# Reshaping an antibody against a Hymenobacter DUF4177 protein

Our target was a DUF4177 domain-containing protein from Hymenobacter: MSFTFTKSLLVAGLLAGGAAFTPAKAQAPGNYTYQLVTTIESVVPGGFGRSKVSYTPAFKGVKEAPMENLFSLTGLNMANLQKNEETIVALTQQMAADGYELVQALPLTSSIQGSGIFMTRYIFRKGK

Our starting binder was this antibody Fv: VH: QVQLVQSGAEVKKPGSSVKVSCKASGGSSINYGTNWVRQAPGQGLEWMGGILPWLDMTNYAQKFQGRVTITADKSTSTAYMELSSLRSEDTAVYYCARGDEEDPPGHNALGVWGQGTTVTVSS VL: QSVLTQPPSASGTPGQRVTISCSGSSSNIGDYDVNWYQQLPGTAPKLLIYDNNKRPSGVPDRFSGSKSGTSASLAISGLQSEDEADYYCAALDDSLEEYVFGGGIKLTVL

The two are predicted to dock like this:
Amino acid sequence: MSFTFTKSLLVAGLLAGGAAFTPAKAQAPGNYTYQLVTTIESVVPGGFGRSKVSYTPAFKGVKEAPMENLFSLTGLNMANLQKNEETIVALTQQMAADGYELVQALPLTSSIQGSGIFMTRYIFRKGK
Amino acid sequence: QVQLVQSGAEVKKPGSSVKVSCKASGGSSINYGTNWVRQAPGQGLEWMGGILPWLDMTNYAQKFQGRVTITADKSTSTAYMELSSLRSEDTAVYYCARGDEEDPPGHNALGVWGQGTTVTVSS
Amino acid sequence: QSVLTQPPSASGTPGQRVTISCSGSSSNIGDYDVNWYQQLPGTAPKLLIYDNNKRPSGVPDRFSGSKSGTSASLAISGLQSEDEADYYCAALDDSLEEYVFGGGIKLTVL
Repeated sequence: MSFTFTKSLLVAGLLAGGAAFTPAKAQAPGNYTYQLVTTIESVVPGGFGRSKVSYTPAFKGVKEAPMENLFSLTGLNMANLQKNEETIVALTQQMAADGYELVQALPLTSSIQGSGIFMTRYIFRKGK
Repeated sequence: QVQLVQSGAEVKKPGSSVKVSCKASGGSSINYGTNWVRQAPGQGLEWMGGILPWLDMTNYAQKFQGRVTITADKSTSTAYMELSSLRSEDTAVYYCARGDEEDPPGHNALGVWGQGTTVTVSS
Repeated sequence: QSVLTQPPSASGTPGQRVTISCSGSSSNIGDYDVNWYQQLPGTAPKLLIYDNNKRPSGVPDRFSGSKSGTSASLAISGLQSEDEADYYCAALDDSLEEYVFGGGIKLTVL
């Protein structure tokens, strides 16, 4: 059985400015299961719209769940912002309990003019 | 201590437009959503729409959609409501209103009101 | 006609407790907090109760609000002559995507 060297091990040698080498656990590109989580939060005055979190693929049978809309008629709804932060903390802790790690959180900029939406994509993965 | 001061009374002909101003003073006034509410003589209160100036996001009541434009000038802490194609039933007192800075964030309650601007539409 | 229904008038005598009602639906009062406004003759409206039952600073505790299902109530205890005013309930409505006032109720103090 042939053993394949990866470029990562050689690059780790470049980090060794006299320090003890502690290599990161490298895995082959096909060794991860990925889970996306996308939050969609409405910023329409009065708090209209359908804020939600979306899971791709479905996570524990859930494809979507509601989230709070961020704005009232008078400004930012801090209570709703806090509830959405609690939702994100809870889903992140559930992902960690299931063995997932956060790879990246990507603010999807509001390139959608006039939509009144904030979008964030969280990329999770776990080893097989 | 935030005060909303509106422009003066106006007499308009049918088919014309009116633009009412609402200047905020005495606080961090433009960071709050400004709403417009009107009241015809002897009638109730009617929400027309509102604006979140820092996002430039508006929401208009369907009854006024296409005739109302709400804008804000952040540099002068002033909001504007323009109503076009005026008719006699648009005769009313027009109020601007917003949240009070002392209140908890996130409620829809209009805690601060301007003095009102009387608009009379007659030939 | 508003989606929030209030009786057109009510009356009471000084010292009495009166209750002012507001009826809505699941698309408004059922889902959203109710605010109440007082309008004295010839003046701008004033916020009286917010988020169903909270009083802004300067509003006496004899004013109280409550909500049950799709209906809301404003109660005034110890009625005084200066309470003679128009009273409006208000809430968001999902179906309209608007802020809606009730038709208003004129309270007369006899």

The site consisted mostly of loops. VH CDR-H2 covered target V43, P45 and F71, along with the strand residue F118. Both antibody chains surrounded target L73, while VL CDR-L3 met target F48.

Numbering is sequential along each chain, and binder residues carry a VH or VL label. All effects on binding were estimated from modeled structures, and none was tested experimentally. Each design was made from the best one so far, which we'll call the parent.

## VH L52->I and VH G106->R

Computationally, the binder carrying VH L52->I and G106->R bound better than its parent. Isoleucine kept leucine's contacts with target P45 and F71, while arginine only grazed T74. Nearby, VH H107 gained a hydrogen bond to target S72, and VH L110 reached L73. Either swap could have been responsible, and both were carried forward.

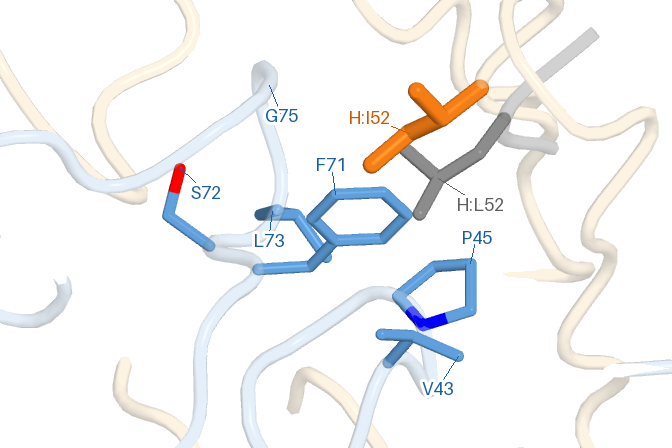
VH L52->I is shown with the old side chain gray, the new one orange, and target residues including P45, F71 and G75 blue. Only one of the repeated predictions is pictured each time, with dashes for its possible hydrogen bonds; the text goes by what most predictions agree on, which may be fewer bonds.

## VL E97->V and VL E98->I

We next come to VL E97->V and E98->I, which loosened the predicted grip and were dropped. VL position 97 still rested on target F48, and 98 still only brushed it. Replacing acids with hydrophobic side chains beside that ring added no contacts, and the contacts left the decline unexplained.

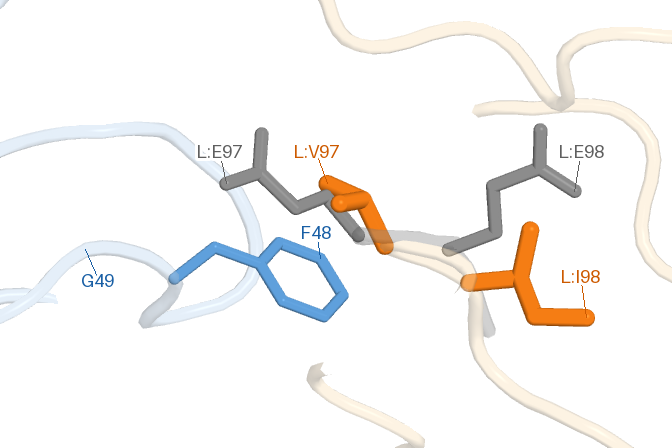
VL E97->V and E98->I are shown beside target F48 and G49.

## VH R98->A and VL Y32->M

Binding was modeled for VH R98->A with VL Y32->M, which neither helped nor hurt. Both original residues had been marginal to the interface. VH N35 and L110 lost packing against target L73, while VL L92 gained it and VH N108 reached target S72. These shifts may have cancelled out, and the parent stayed.

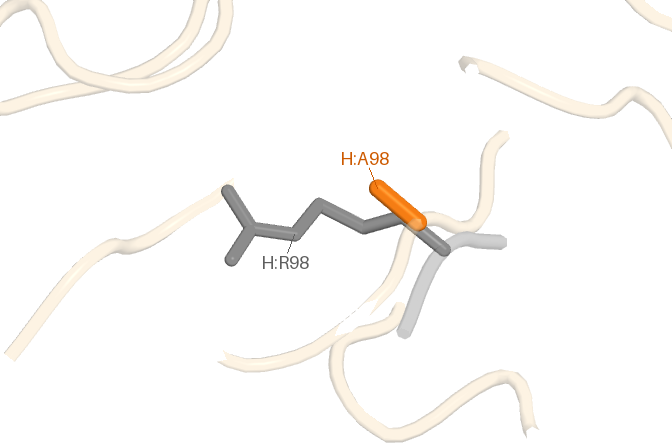
VH R98->A is shown with no target residue close enough to draw.

## VH W54->F and VH P105->G

With VH W54->F and P105->G, estimated affinity was close to the parent's. Neither position had held a steady contact in that parent. Now phenylalanine met target F71, and the glycine backbone hydrogen-bonded to S72 and T74. However, VH H107 lost its hold on target S72 and N77, perhaps offsetting the gains. Neither swap was kept.

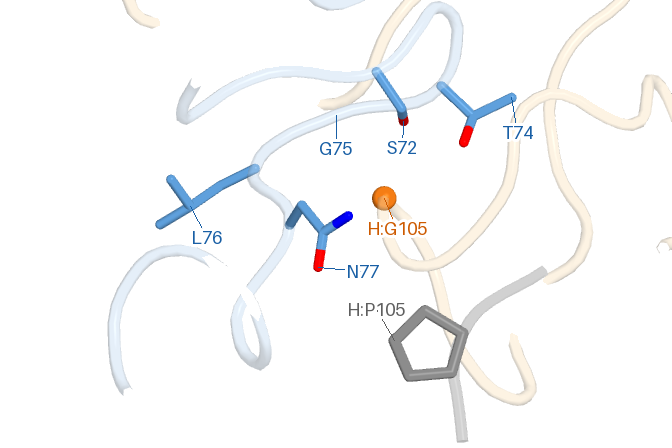
VH P105->G is shown near target S72, T74 and N77, with the old binder laid onto the new pose.

## VL L92->F and VL Y99->F

The binder carrying VL L92->F and Y99->F was computed to bind far worse than the parent and was set aside. Leucine had lain against target G46 and F48, and tyrosine against L73. The new complex could not be modeled reliably, so crowding by the added ring and loss of the hydroxyl remained only possible explanations.

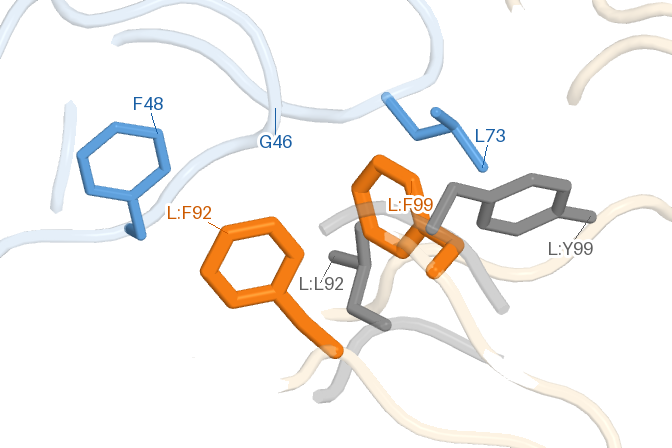
VL L92->F and Y99->F are shown with target G46, F48 and L73.

## VH N59->V

The single swap VH N59->V greatly loosened the predicted grip and was rejected. Asparagine had both touched target P45 and hydrogen-bonded to its backbone. Valine's side chain cannot make that bond, a plausible cause, although there was no trustworthy pose to inspect.

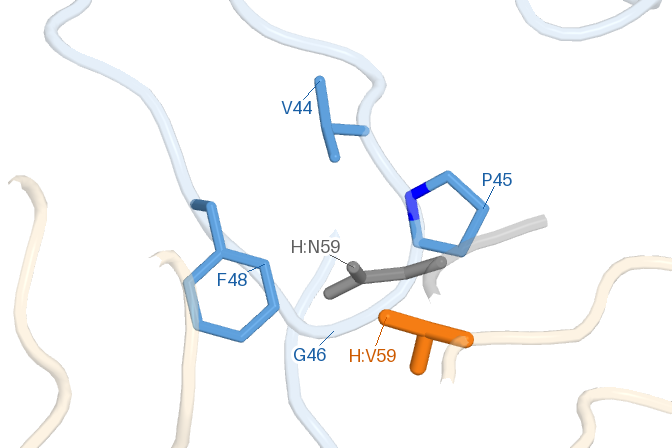
VH N59->V is shown beside target V44, P45, G46 and F48.

## VH N31->Y

Binding was evaluated for VH N31->Y, which helped in the model. Asparagine had made no lasting contact, whereas tyrosine packed against target L76 and formed a backbone-to-backbone hydrogen bond with it. The ring probably covered the leucine and steadied that pairing. VH P105 also reached target G75, although VH H107 let go of S72 and N77. This design became the parent.

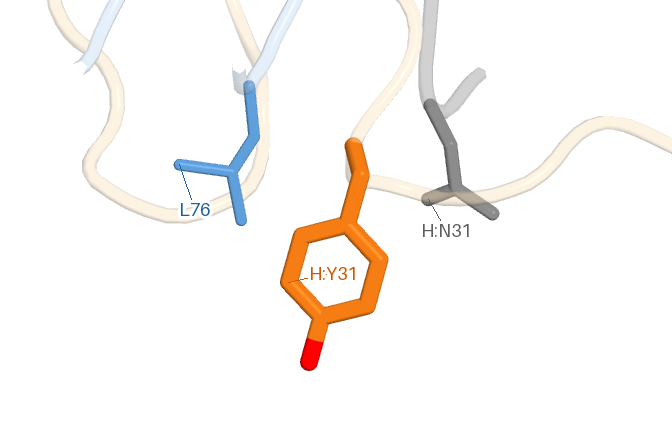
VH N31->Y is shown with target L76.

## VH M57->L

The VH M57->L design had about the same estimated affinity as the parent. Leucine preserved methionine's contacts with target V43, P45 and F71 but missed G114, and VH W54 and L55 lost some packing. Either hydrophobic side chain seemed adequate here, and methionine stayed.

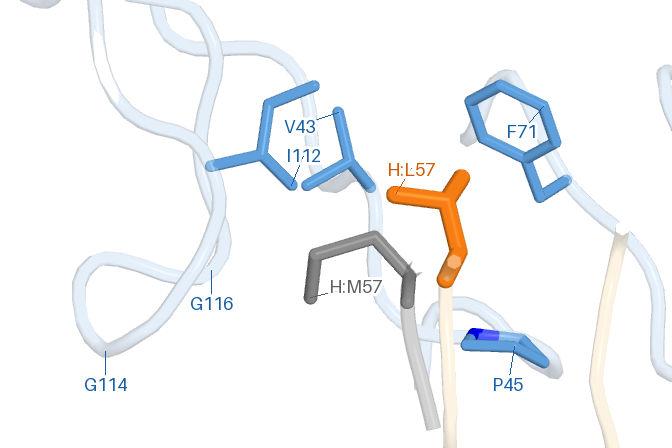
VH M57->L is shown among target residues including V43, P45, F71 and G114.

## VH I52->L and VL D94->E

Computationally, VH I52->L with VL D94->E bound less well than the parent, so neither was kept. Leucine touched target P45, F71 and G75 just as isoleucine had, and either acid only skimmed F48. The contacts offered no explanation.

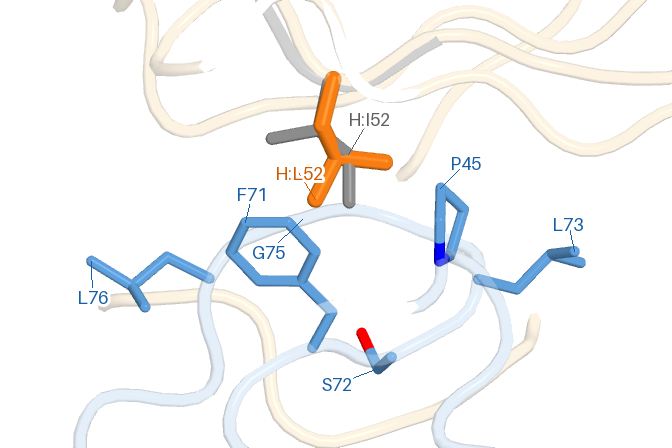
VH I52->L is shown with target residues including P45, F71 and G75.

## VH I52->L and VH R106->S

Pairing VH I52->L with R106->S loosened the modeled grip sharply, and the parent stood. Leucine kept the same partners. Where arginine had grazed target S72 and N77, serine made a backbone hydrogen bond to T74, and VH H107 gained backbone bonds too. But VH Y31 lost its bond to target L76, and VH W54 and L55 left F118. Those losses may have outweighed the new bonds.

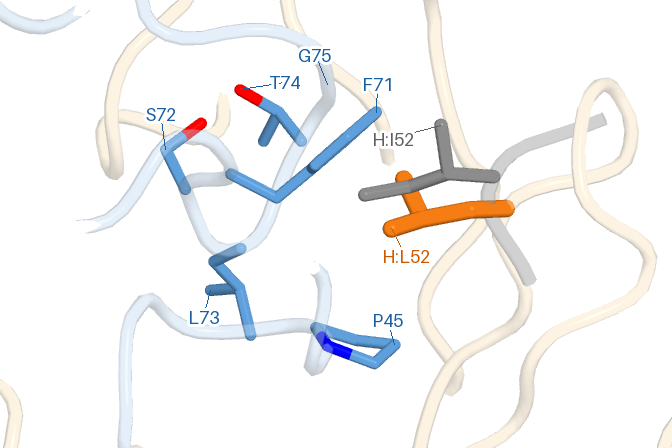
VH I52->L is shown near target P45, F71, T74 and G75.

## VL E98->M

Binding was computed for VL E98->M, which made no clear difference and was not kept. Methionine, like glutamate, scarcely reached target F48, suggesting that this position contributed little.

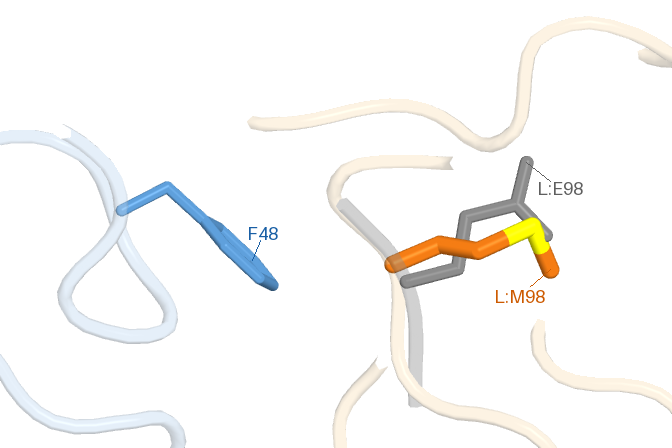
VL E98->M is shown beside target F48.

## VH L55->F

The VH L55->F design's estimated affinity was far below the parent's, so leucine stayed. It had fitted against target V43, F71 and F118. Phenylalanine lost V43, and neighboring VH W54 lost target F71, L76 and F118. The larger, flatter side chain apparently disrupted the packing around it.

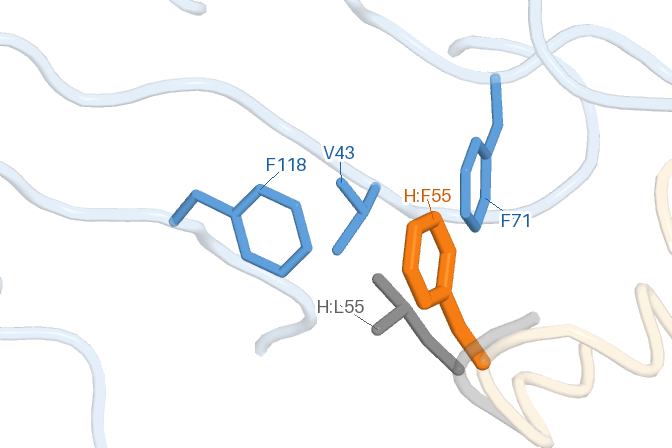
VH L55->F is shown with target V43, F71 and F118.

## VH P105->D and VH R106->I

In the model, the binder carrying VH P105->D and R106->I bound more favorably than the parent. Aspartate gave up proline's contacts with target S72, T74 and G75, and VH W47 lost L73. In exchange, isoleucine replaced arginine's glancing contacts with a backbone hydrogen bond to target T74. VH H107 also paired its backbone with target L73 and T74 and leaned on N77.

CDR-H3 seemed to have settled into a better arrangement. Similar bonds had appeared in the design containing VH R106->S, but this time the hold on target L76 and F118 survived. Both swaps were carried forward, their separate contributions unknown.

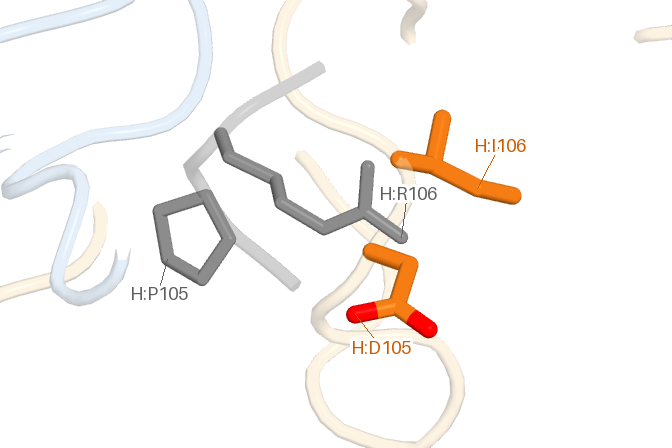
VH P105->D and R106->I are shown with the old binder laid onto the new pose and no target residue close enough to draw.

## VL D94->Q

The swap VL D94->Q left the predicted grip much as it was. In this parent, aspartate formed a salt bridge with target R50, whereas glutamine merely brushed F48. The bridge seemed to be worth little, perhaps because water competed for both charges. Aspartate stayed.

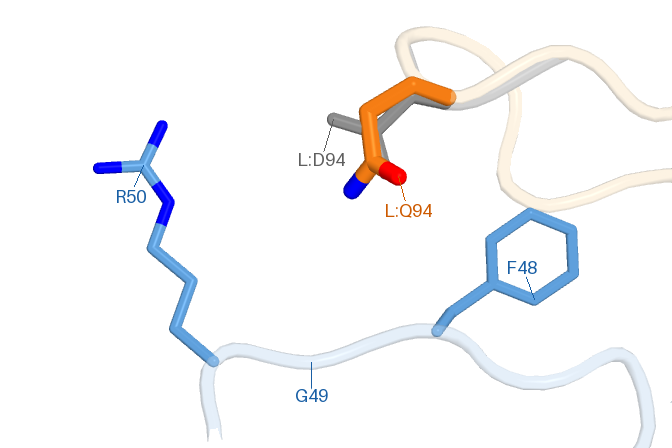
VL D94->Q is shown near target F48, G49 and R50.

## VH I52->L and VL E97->I

VH I52->L with VL E97->I hurt predicted binding and was dropped. Leucine retained target F71 and G75 but lost P45, while VL position 97 stayed against F48. Either the lost packing or the removed charge could have mattered.

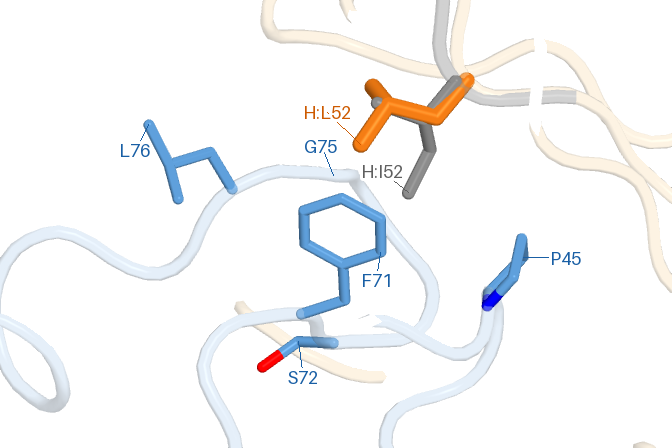
VH I52->L is shown beside target P45, F71, G75 and L76.

## VH I52->L and VH H107->Q

With VH I52->L and H107->Q, estimated affinity was lower than the parent's. Glutamine preserved histidine's backbone bonds and its contact with target N77, and added hydrogen bonds to S72. Leucine again lost target P45, a possible cause, though the swaps were not separated. The parent remained.

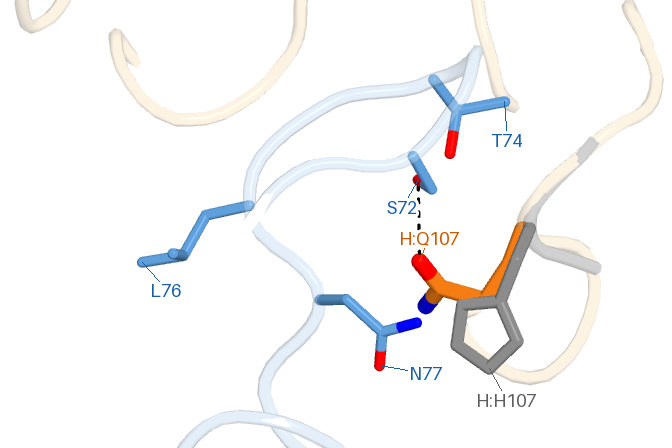
VH H107->Q is shown with target S72, T74, L76 and N77.

## What this target wants from a binder

The best design overall combined VH N31->Y, L52->I, P105->D and G106->I, and was predicted to bind far better than the start: VH: QVQLVQSGAEVKKPGSSVKVSCKASGGSSIYYGTNWVRQAPGQGLEWMGGIIPWLDMTNYAQKFQGRVTITADKSTSTAYMELSSLRSEDTAVYYCARGDEEDPDIHNALGVWGQGTTVTVSS VL: QSVLTQPPSASGTPGQRVTISCSGSSSNIGDYDVNWYQQLPGTAPKLLIYDNNKRPSGVPDRFSGSKSGTSASLAISGLQSEDEADYYCAALDDSLEEYVFGGGIKLTVL

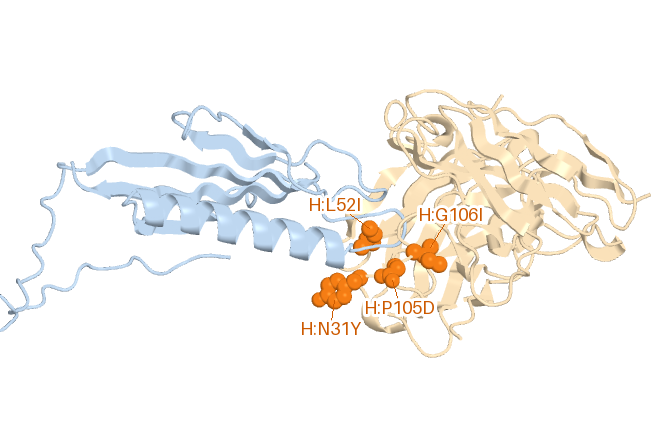
The whole final complex is shown with the target pale blue, the binder pale orange, and side chains that differ from the start as orange spheres.

The predictions favored closely fitted aliphatic side chains over target V43, P45, F71 and F118: leucine at VH 55, methionine or leucine at VH 57, and probably isoleucine at VH 52. Every return to VH L52 fared worse, though always alongside another swap.

They also favored hydrogen bonds to the target's loop backbone. That meant asparagine at VH 59 for target P45, tyrosine at VH 31 for backbone pairing and packing with L76, and the VH D105 and I106 pair, with which VH H107 bonded to target L73 and T74. Around target L73 and F48, the best design retained VH N35, N108 and L110 and VL L92, E97 and Y99.

The predictions argued against phenylalanine at VH 55, valine at VH 59, and paired phenylalanines at VL 92 and 99. Less certainly, they disfavored branched hydrophobic residues at VL 97. Added hydrogen bonds did not guarantee a gain, and the salt bridge to target R50 appeared dispensable.